Designing a nanobody against a YciI family protein

How can a binder grip a surface where oily side chains lie among charged ones? This site on a YciI family protein from Pseudomonadota mixes both across helices and a strand. Burying hydrocarbon usually pays, while burying a charge without a partner is costly. Everything said here about structures and binding comes from computed predictions, not measurements.

Target: MFVVNLSYKKPISEIEKQIEAHRAFLDIYYKGGYFLASGAKNPRNGSIILVNSKIKRDTLEKILLEDPFSIEGIADYEIIEFVPSKYAAILADSI

Starting nanobody: QVQLQQSGGGLVQAGGSLRLSCAASGRTDDVYIVGWFRQAPGKEREFVGGIRLIDSATTYADSVRGRFTISRDDAKATVYLQMNSLKPEDTAVYYCATLSPSSTGNRLRVKKIWGQGTQVTVSS

Folding the sequences together gives this model.
Amino acid sequence: MFVVNLSYKKPISEIEKQIEAHRAFLDIYYKGGYFLASGAKNPRNGSIILVNSKIKRDTLEKILLEDPFSIEGIADYEIIEFVPSKYAAILADSI
Amino acid sequence: QVQLQQSGGGLVQAGGSLRLSCAASGRTDDVYIVGWFRQAPGKEREFVGGIRLIDSATTYADSVRGRFTISRDDAKATVYLQMNSLKPEDTAVYYCATLSPSSTGNRLRVKKIWGQGTQVTVSS
């Protein structure tokens, strides 16, 4: 599985200009069954994308280049990979 | 490394159309996205639109959506930017670029290779 940690590099006003395009990007990979959850951090200095193990790291790197936030330099991305050793039963088919 | 050669710019009246070309040569096997960017005088370079080479899916900045169209010709290794309904605010130097991932540790980076740029001037 992957945790993608986005850290914003630009003020909220610049983020808001691209937010619809960013959400449209996320929807593609929600529909593909790769993205499990995403949301703003608290405090809102970035966001998290939770990605299943169905894709490889190098594929995920390519996918993240499609994000308007990546193209426009709005966020820095950190990709943290882990193998779930424990998980809730409801997640068994998603991880 | 890939090299990008641009053509098709010039002077056009408002409401007019232009097609820009971005021809690739050299090694292209690492190219994932071809993007179009523009830079007006005194402004930062901004994204205009891009095409994903695996399936030709396109994206556009809100300012050009519905007016600009990106297409490709694989036989010529060329990506096009069709610009319709041009406005004076579209006046800029237009650049194509290849985009690919370049990672260091856990951190994702975007490697960009730029074309030489072409001037588009839209008169009122």
């Amino acid at each position: 599985m992957f945790v993608v940690n986005l850290s914003y590099k630009k003020p909220i006003s610049e983020i808001e200009k691209q937010i619809e395009a960013h959400r449209a990007f996320l929807d593609i990979y929600y529909k593909g069954g790769y993205f499990l959850a995403s949301g703003a951090k608290n405090p809102r200095n970035g966001s998290i994308i939770l990605v299943n193990s169905k894709i490889k790291r190098d594929t995920l790197e390519k996918i993240l280049l499609e994000d308007p936030f990546s193209i426009e330099g709005i966020a820095d991305y950190e990709i943290i990979e882990f193998v779930p050793s424990k998980y809730a039963a409801i997640l068994a088919d998603s991880i | 490394q890939v090299q990008l050669q641009q053509s098709g710019g010039g002077l056009v009246q408002a409401g007019g159309s232009l097609r820009l070309s971005c021809a690739a040569s050299g090694r292209t096997d690492d190219v994932y996205i071809v993007g179009w960017f523009r830079q007006a005088p005194g402004k930062e370079r901004e994204f205009v639109g891009g095409i994903r080479l695996i399936d030709s899916a396109t994206t556009y900045a809100d300012s050009v959506r519905g007016r600009f169209t990106i297409s490709r010709d694989d036989a010529k290794a060329t990506v096009y930017l069709q610009m319709n309904s041009l406005k004076p605010e579209d006046t800029a130097v237009y650049y194509c670029a290849t985009l690919s991932p370049s990672s260091t540790g856990n951190r994702l980076r975007v490697k960009k290779i730029w074309g030489q740029g072409t001037q588009v001037t839209v008169s009122s």

Numbering is sequential along each chain, not by an antibody scheme. Each round changes the template, meaning the best nanobody so far. CDR1, CDR2 and CDR3 are its binding loops.

1. Does the variant with S100N, G105H and R107D gain or lose predicted affinity? It loses a great deal. In the template's CDR3, the Gly105 backbone hydrogen-bonds to target Arg57, while Ser100 grazes target Leu65 and Arg107 grazes target Asp76 and Tyr77. The variant cannot be placed reliably. An aspartate near Asp76 may be repelled, or the loop may need glycine's flexibility.

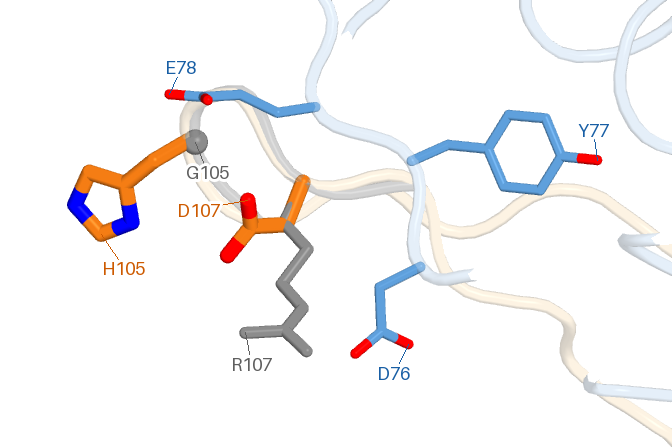
R107D and G105H near target Asp76, Tyr77 and Glu78, with old side chains gray, new ones orange and target residues blue. Throughout, dashed lines are the polar contacts of just the one model drawn; the text goes by what most predictions agree on, which may be fewer bonds.

2. Weaker or stronger in prediction: the binder with R52K and L99V? Neither, so the template stays. In CDR2, lysine keeps arginine's salt bridge to target Glu66 and hydrogen bond to target Tyr29, suggesting that either cation serves. In CDR3, Val99 gives up a faint touch on target Ile71, and Asn106 stops packing against target Ile79.

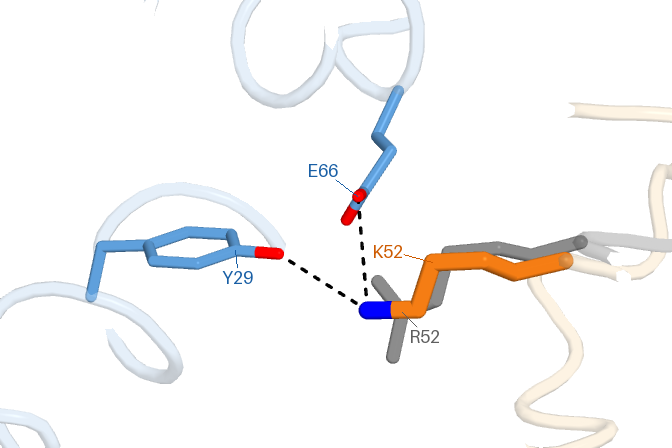
R52K beside target Tyr29 and Glu66.

3. What is the predicted binding outcome of R52F with S103N? A large reduction. Phenylalanine cannot reproduce Arg52's polar links to target Glu66 and Tyr29, and asparagine may fit poorly where Ser103 of CDR3 hydrogen-bonds to target Glu61. No dependable complex emerges, and either change could be responsible.

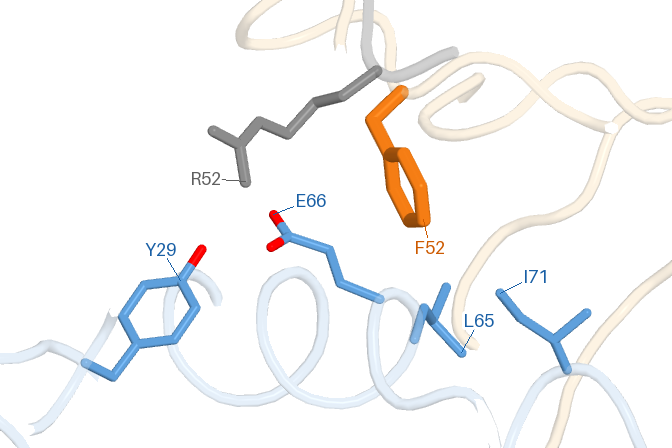
R52F among target Tyr29, Leu65, Glu66 and Ile71.

4. Is modelled binding impaired by S103A, L108Y and K112R? Yes, it is. In CDR3, Tyr108 adds hydrogen bonds to the target backbone at Glu61 and Leu65, and Arg112 does so at Ser70 and Ile71. However, Ala103 loses the bond to target Glu61, and binder Tyr32 and Arg52 lose theirs to target Glu66 and Tyr29, respectively. The new contacts apparently fail to repay these losses.

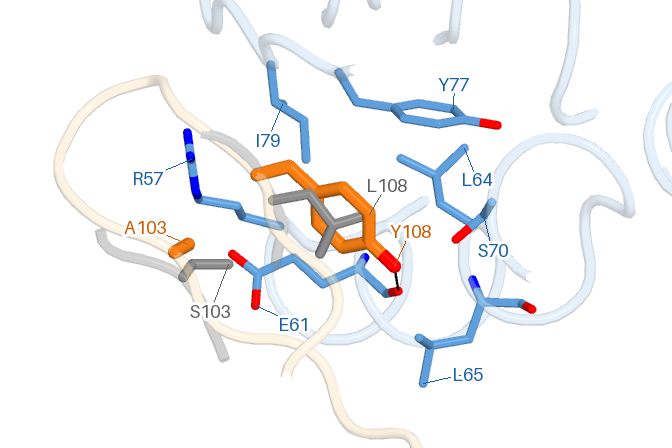
L108Y and S103A with target Glu61, Leu64, Leu65 and Tyr77.

5. Is S100G with N106E predicted to improve on the template? No, it is a step backward. Binder Asn106 rests against target Ile79 and pairs with it backbone to backbone. Glutamate could in principle keep that pairing, but the variant's position is uncertain. Added negative charge near an acidic surface, or a loop loosened by glycine, may be the cause.

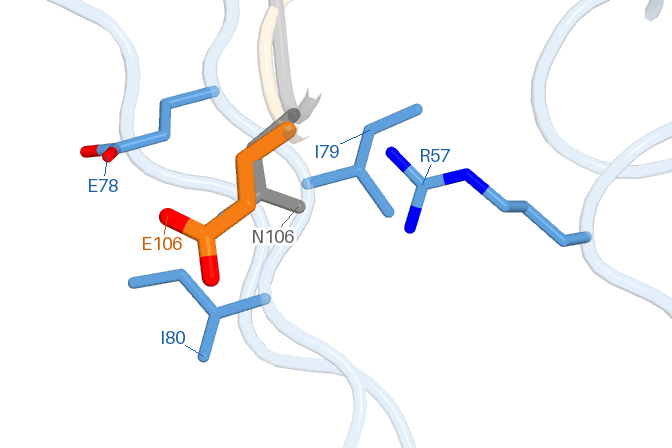
N106E near target Arg57, Glu78 and Ile79.

6. Do L99W, L108A and R109Y raise or lower expected affinity? They lower it sharply. Binder Leu108 nestles among target Glu61, Leu64, Leu65 and Tyr77, and pairs with the Tyr77 backbone. Alanine would probably leave that hollow underfilled, while the new aromatics add bulk at positions that only skim the target. There is no trustworthy pose to separate these effects.

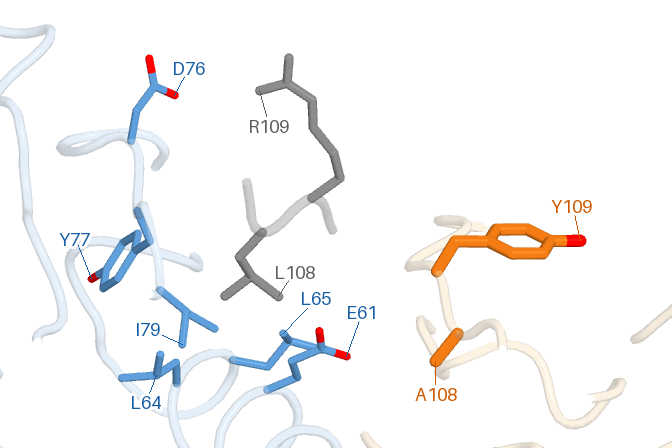
L108A and R109Y, laid onto the template's pose, with target Leu64, Leu65, Asp76 and Tyr77.

7. Weaker or stronger, as computed: the binder with S103H, N106R and L108R? Much weaker, with no settled pose. The replaced residues all engage the target, along a stretch from its Glu61 to its Ile79. Putting a charge in Leu108's largely nonpolar seat seems especially costly, though that change is not tested alone.

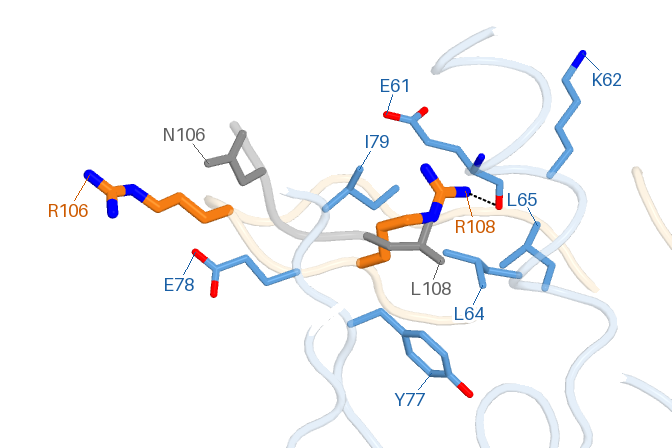
L108R and N106R with target Glu61, Leu65, Tyr77 and Ile79.

8. What do R52N and R107N do to predicted binding? They reduce it. Two positive charges go, one paired with target Glu66 and one lying near target Asp76. The variant's placement is unreliable, but short, neutral asparagine cannot form Arg52's salt bridge, which plausibly contributes.

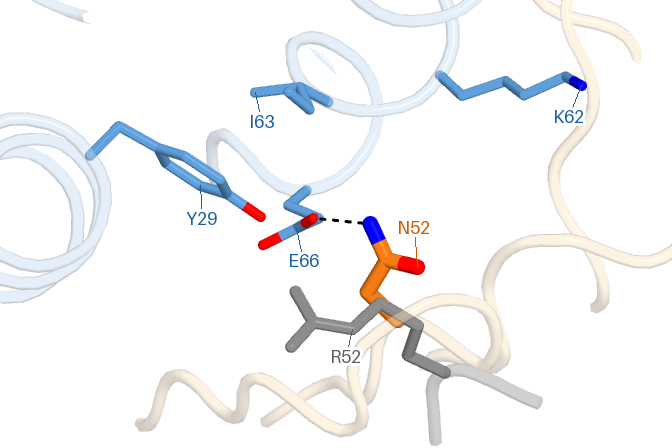
R52N near target Tyr29, Lys62 and Glu66.

9. Is binding expected to suffer from Y32R and R52Y? Yes, it is impaired, and the docking becomes uncertain. Tyr32 in CDR1 lies against target Lys62 and hydrogen-bonds to target Glu66. An arginine there might be repelled by that lysine, while tyrosine at binder position 52 forfeits the salt bridge.

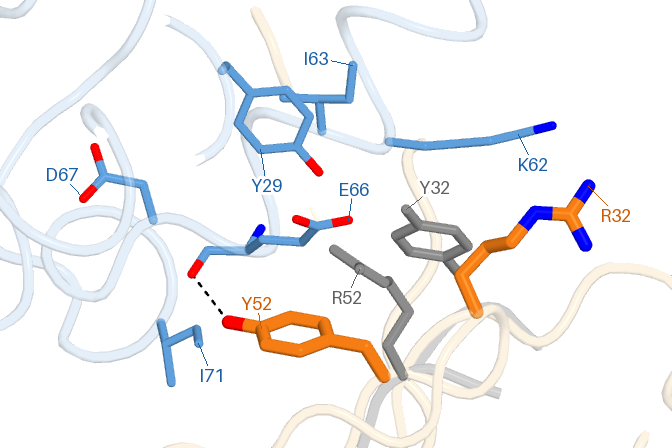
Y32R and R52Y with target Tyr29, Lys62 and Glu66.

10. Are Y32P, P101I and V110W predicted to be an improvement? Yes, and this variant becomes the template. Pro32 lacks tyrosine's hydrogen bond but sits against target Leu65 and Glu66. In CDR3, Ile101 adds contact with target Lys62, and Trp110 reaches beyond target Leu65 to Ser70 and Tyr77. The binder shifts, its Asp30 forming a salt bridge with target Lys62 and its Ile33 moving onto target Ile71. Broader nonpolar packing may explain the gain, but no single change can claim it.

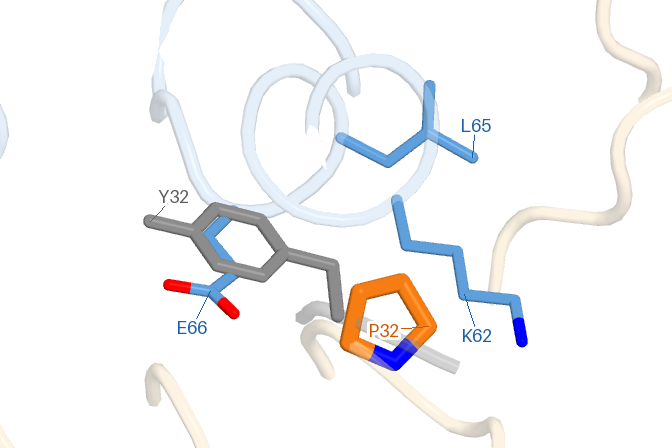
Y32P, with the earlier binder laid onto the variant's pose, beside target Lys62, Leu65 and Glu66.

11. Does computed affinity rise or fall with P32Y and I101P? It falls steeply. These reversals replace two residues touching target Leu65 and leave the starting sequence plus Trp110, for which no convincing complex is found. The bulky tryptophan therefore seems to depend on Pro32, Ile101 or both.

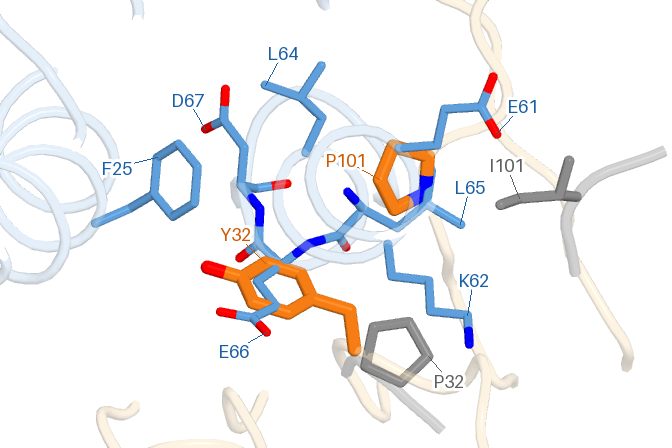
P32Y and I101P, laid onto the template's pose, with target Glu61, Lys62, Leu65 and Glu66.

12. Weaker or stronger in the model: the binder with P32V, T98E and L99W? Far weaker. In the template, Leu99 now presses against target Leu65, Ser70 and Ile71, where tryptophan may be too large. Binder Glu98 would bring charge near Ile71, and Val32 gives up proline's rigidity. Without a reliable pose, these remain guesses.

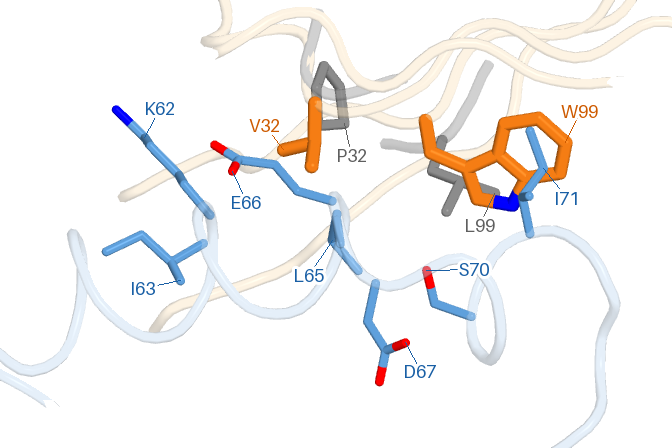
L99W and P32V, laid onto the template's pose, with target Leu65, Glu66, Ser70 and Ile71.

13. What is the expected effect of I101P and K112R on binding? A reduction. Pro101 keeps contact with target Leu65 but loses isoleucine's reach to Glu61 and Lys62. Arg112 retains lysine's hydrogen bond to the backbone of target Ile71 but no longer packs against that residue. Thinner packing at either place could account for the result.

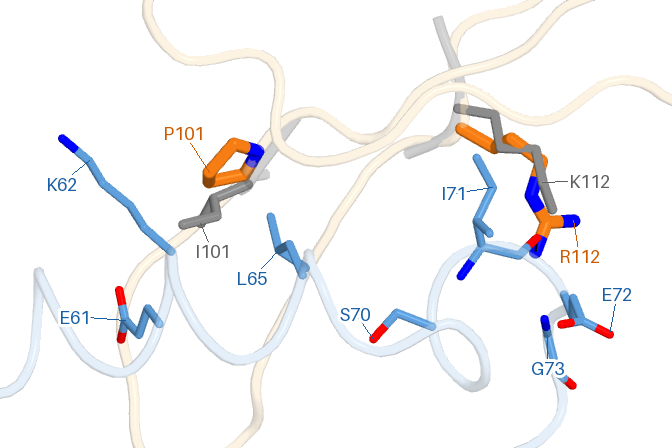
I101P and K112R with target Glu61, Lys62, Leu65 and Ile71.

14. Is predicted binding impaired by I101P and W110P? Not at all: it is enhanced, and both changes enter the template. Each proline packs only against target Leu65, yet binder Ser103 regains its hydrogen bond to target Glu61, and binder Asn106 again rests on target Ile79. Since I101P also appears in two losing variants, its effect may depend on context. Pro110 perhaps stiffens CDR3 in a shape that suits the site.

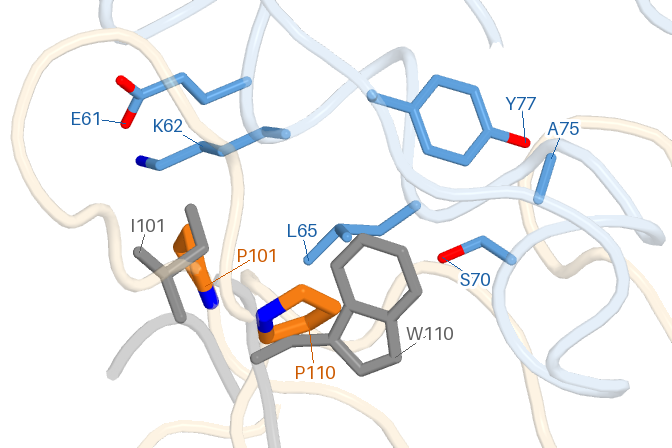
I101P and W110P with target Glu61, Leu65, Ser70 and Tyr77.

15. Is L108N with P110E predicted to better the template? No, it is a long step backward, with no clear binding mode. Both template residues touch target Leu65, and Leu108 also meets target Leu64 and Tyr77. An amide and a carboxylate would probably shed water there with little in return.

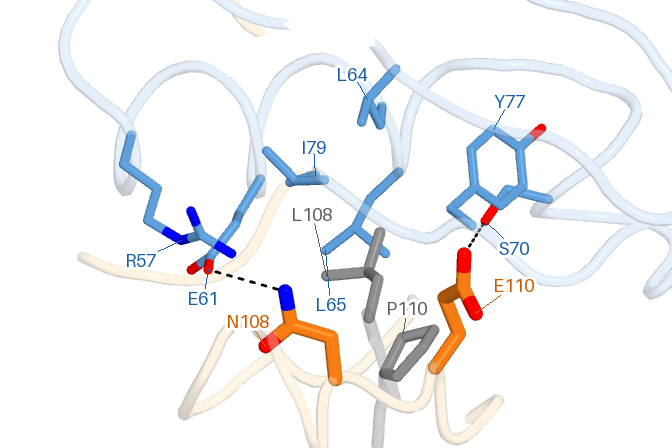
L108N and P110E with target Glu61, Leu64, Leu65 and Tyr77.

16. Does the variant with V31I and P32Y gain or lose modelled affinity? It gains, and becomes the template. Tyr32 lies against target Lys62 and Leu65, whereas proline meets Leu65 and Glu66. Binder residue 31 makes no lasting target contact as either valine or isoleucine, and binder Leu108 loses its packing with target Leu65. The contacts do not readily explain the gain.

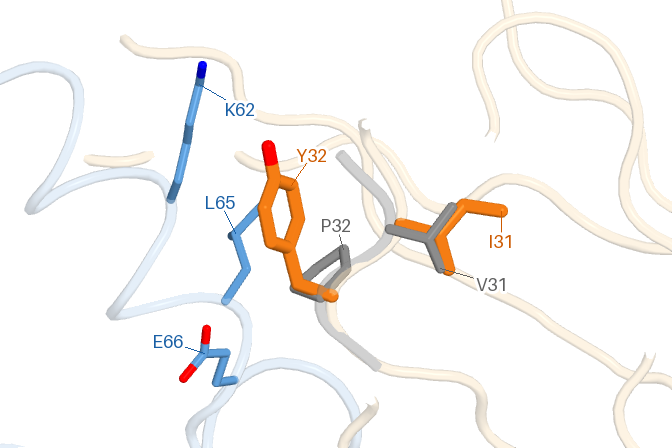
P32Y and V31I near target Lys62, Leu65 and Glu66.

17. Weaker or stronger, by prediction: the binder with Y32E and N106Y? Much weaker, and it cannot be positioned with confidence. Glu32 replaces a ring lying on target Lys62 and Leu65 with a negative charge near target Glu66. Binder Tyr106 may also crowd the backbone pairing with target Ile79.

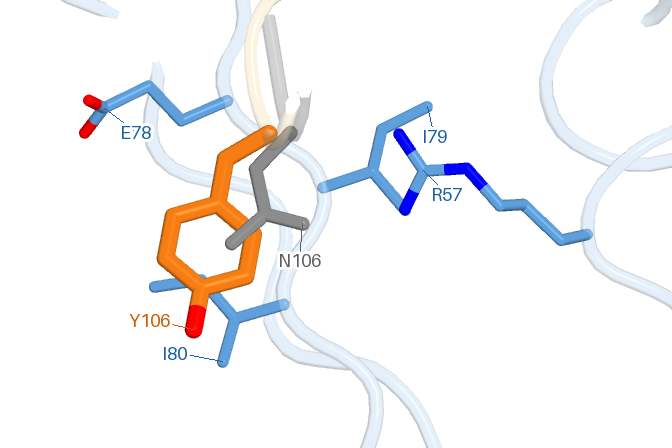
N106Y near target Arg57, Glu78 and Ile79.

The best design overall comes from round 16: QVQLQQSGGGLVQAGGSLRLSCAASGRTDDIYIVGWFRQAPGKEREFVGGIRLIDSATTYADSVRGRFTISRDDAKATVYLQMNSLKPEDTAVYYCATLSPSSTGNRLRPKKIWGQGTQVTVSS

It is predicted to bind far better than the start, with a confidently modelled interface. Because binder positions 32 and 101 return to their original residues, its only net changes are V31I and V110P.

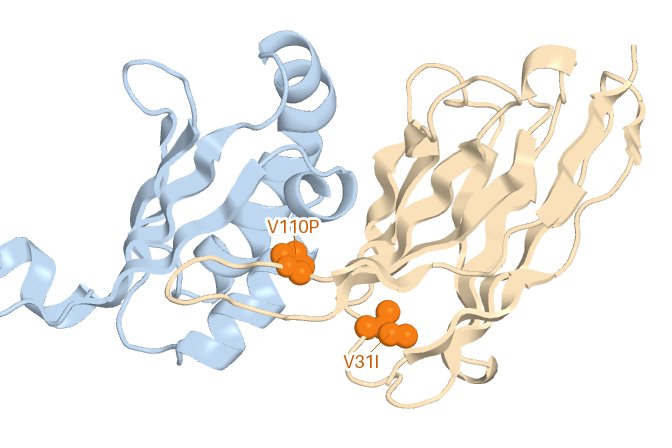
The whole final complex, with the target pale blue, the binder pale orange and the side chains changed by V31I and V110P as orange spheres.

What, then, does this target want from a binder? The predictions favor nonpolar cover for its Leu65 and Ile71. Binder Tyr32, Leu99, Pro101 and Pro110 surround the former, while Ile33, Leu99 and framework Phe37 meet the latter. They also favor leucine at binder position 108, against target Leu64 and Tyr77. Every variant replacing it fares worse, though always alongside other changes. Binder positions 32, 101 and 110 appear coupled, with Tyr32 and Pro101 doing well beside Pro110 and Ile31 but poorly in the variant carrying Trp110.

Around this core, the favored design pairs the backbones of its Asn106 and Leu108 with the target strand, offers Ser103's small hydroxyl to target Glu61, and bonds Lys112 to the backbone of target Ile71. A long cation appears to suit binder position 52, although the final Arg52 packs against target Phe25, Ile28 and Glu66 without its original salt bridge. The predictions argue against charge over the nonpolar patch, new acids beside the target's own, and tryptophan at binder position 99, with each caution drawn from changes made in combination.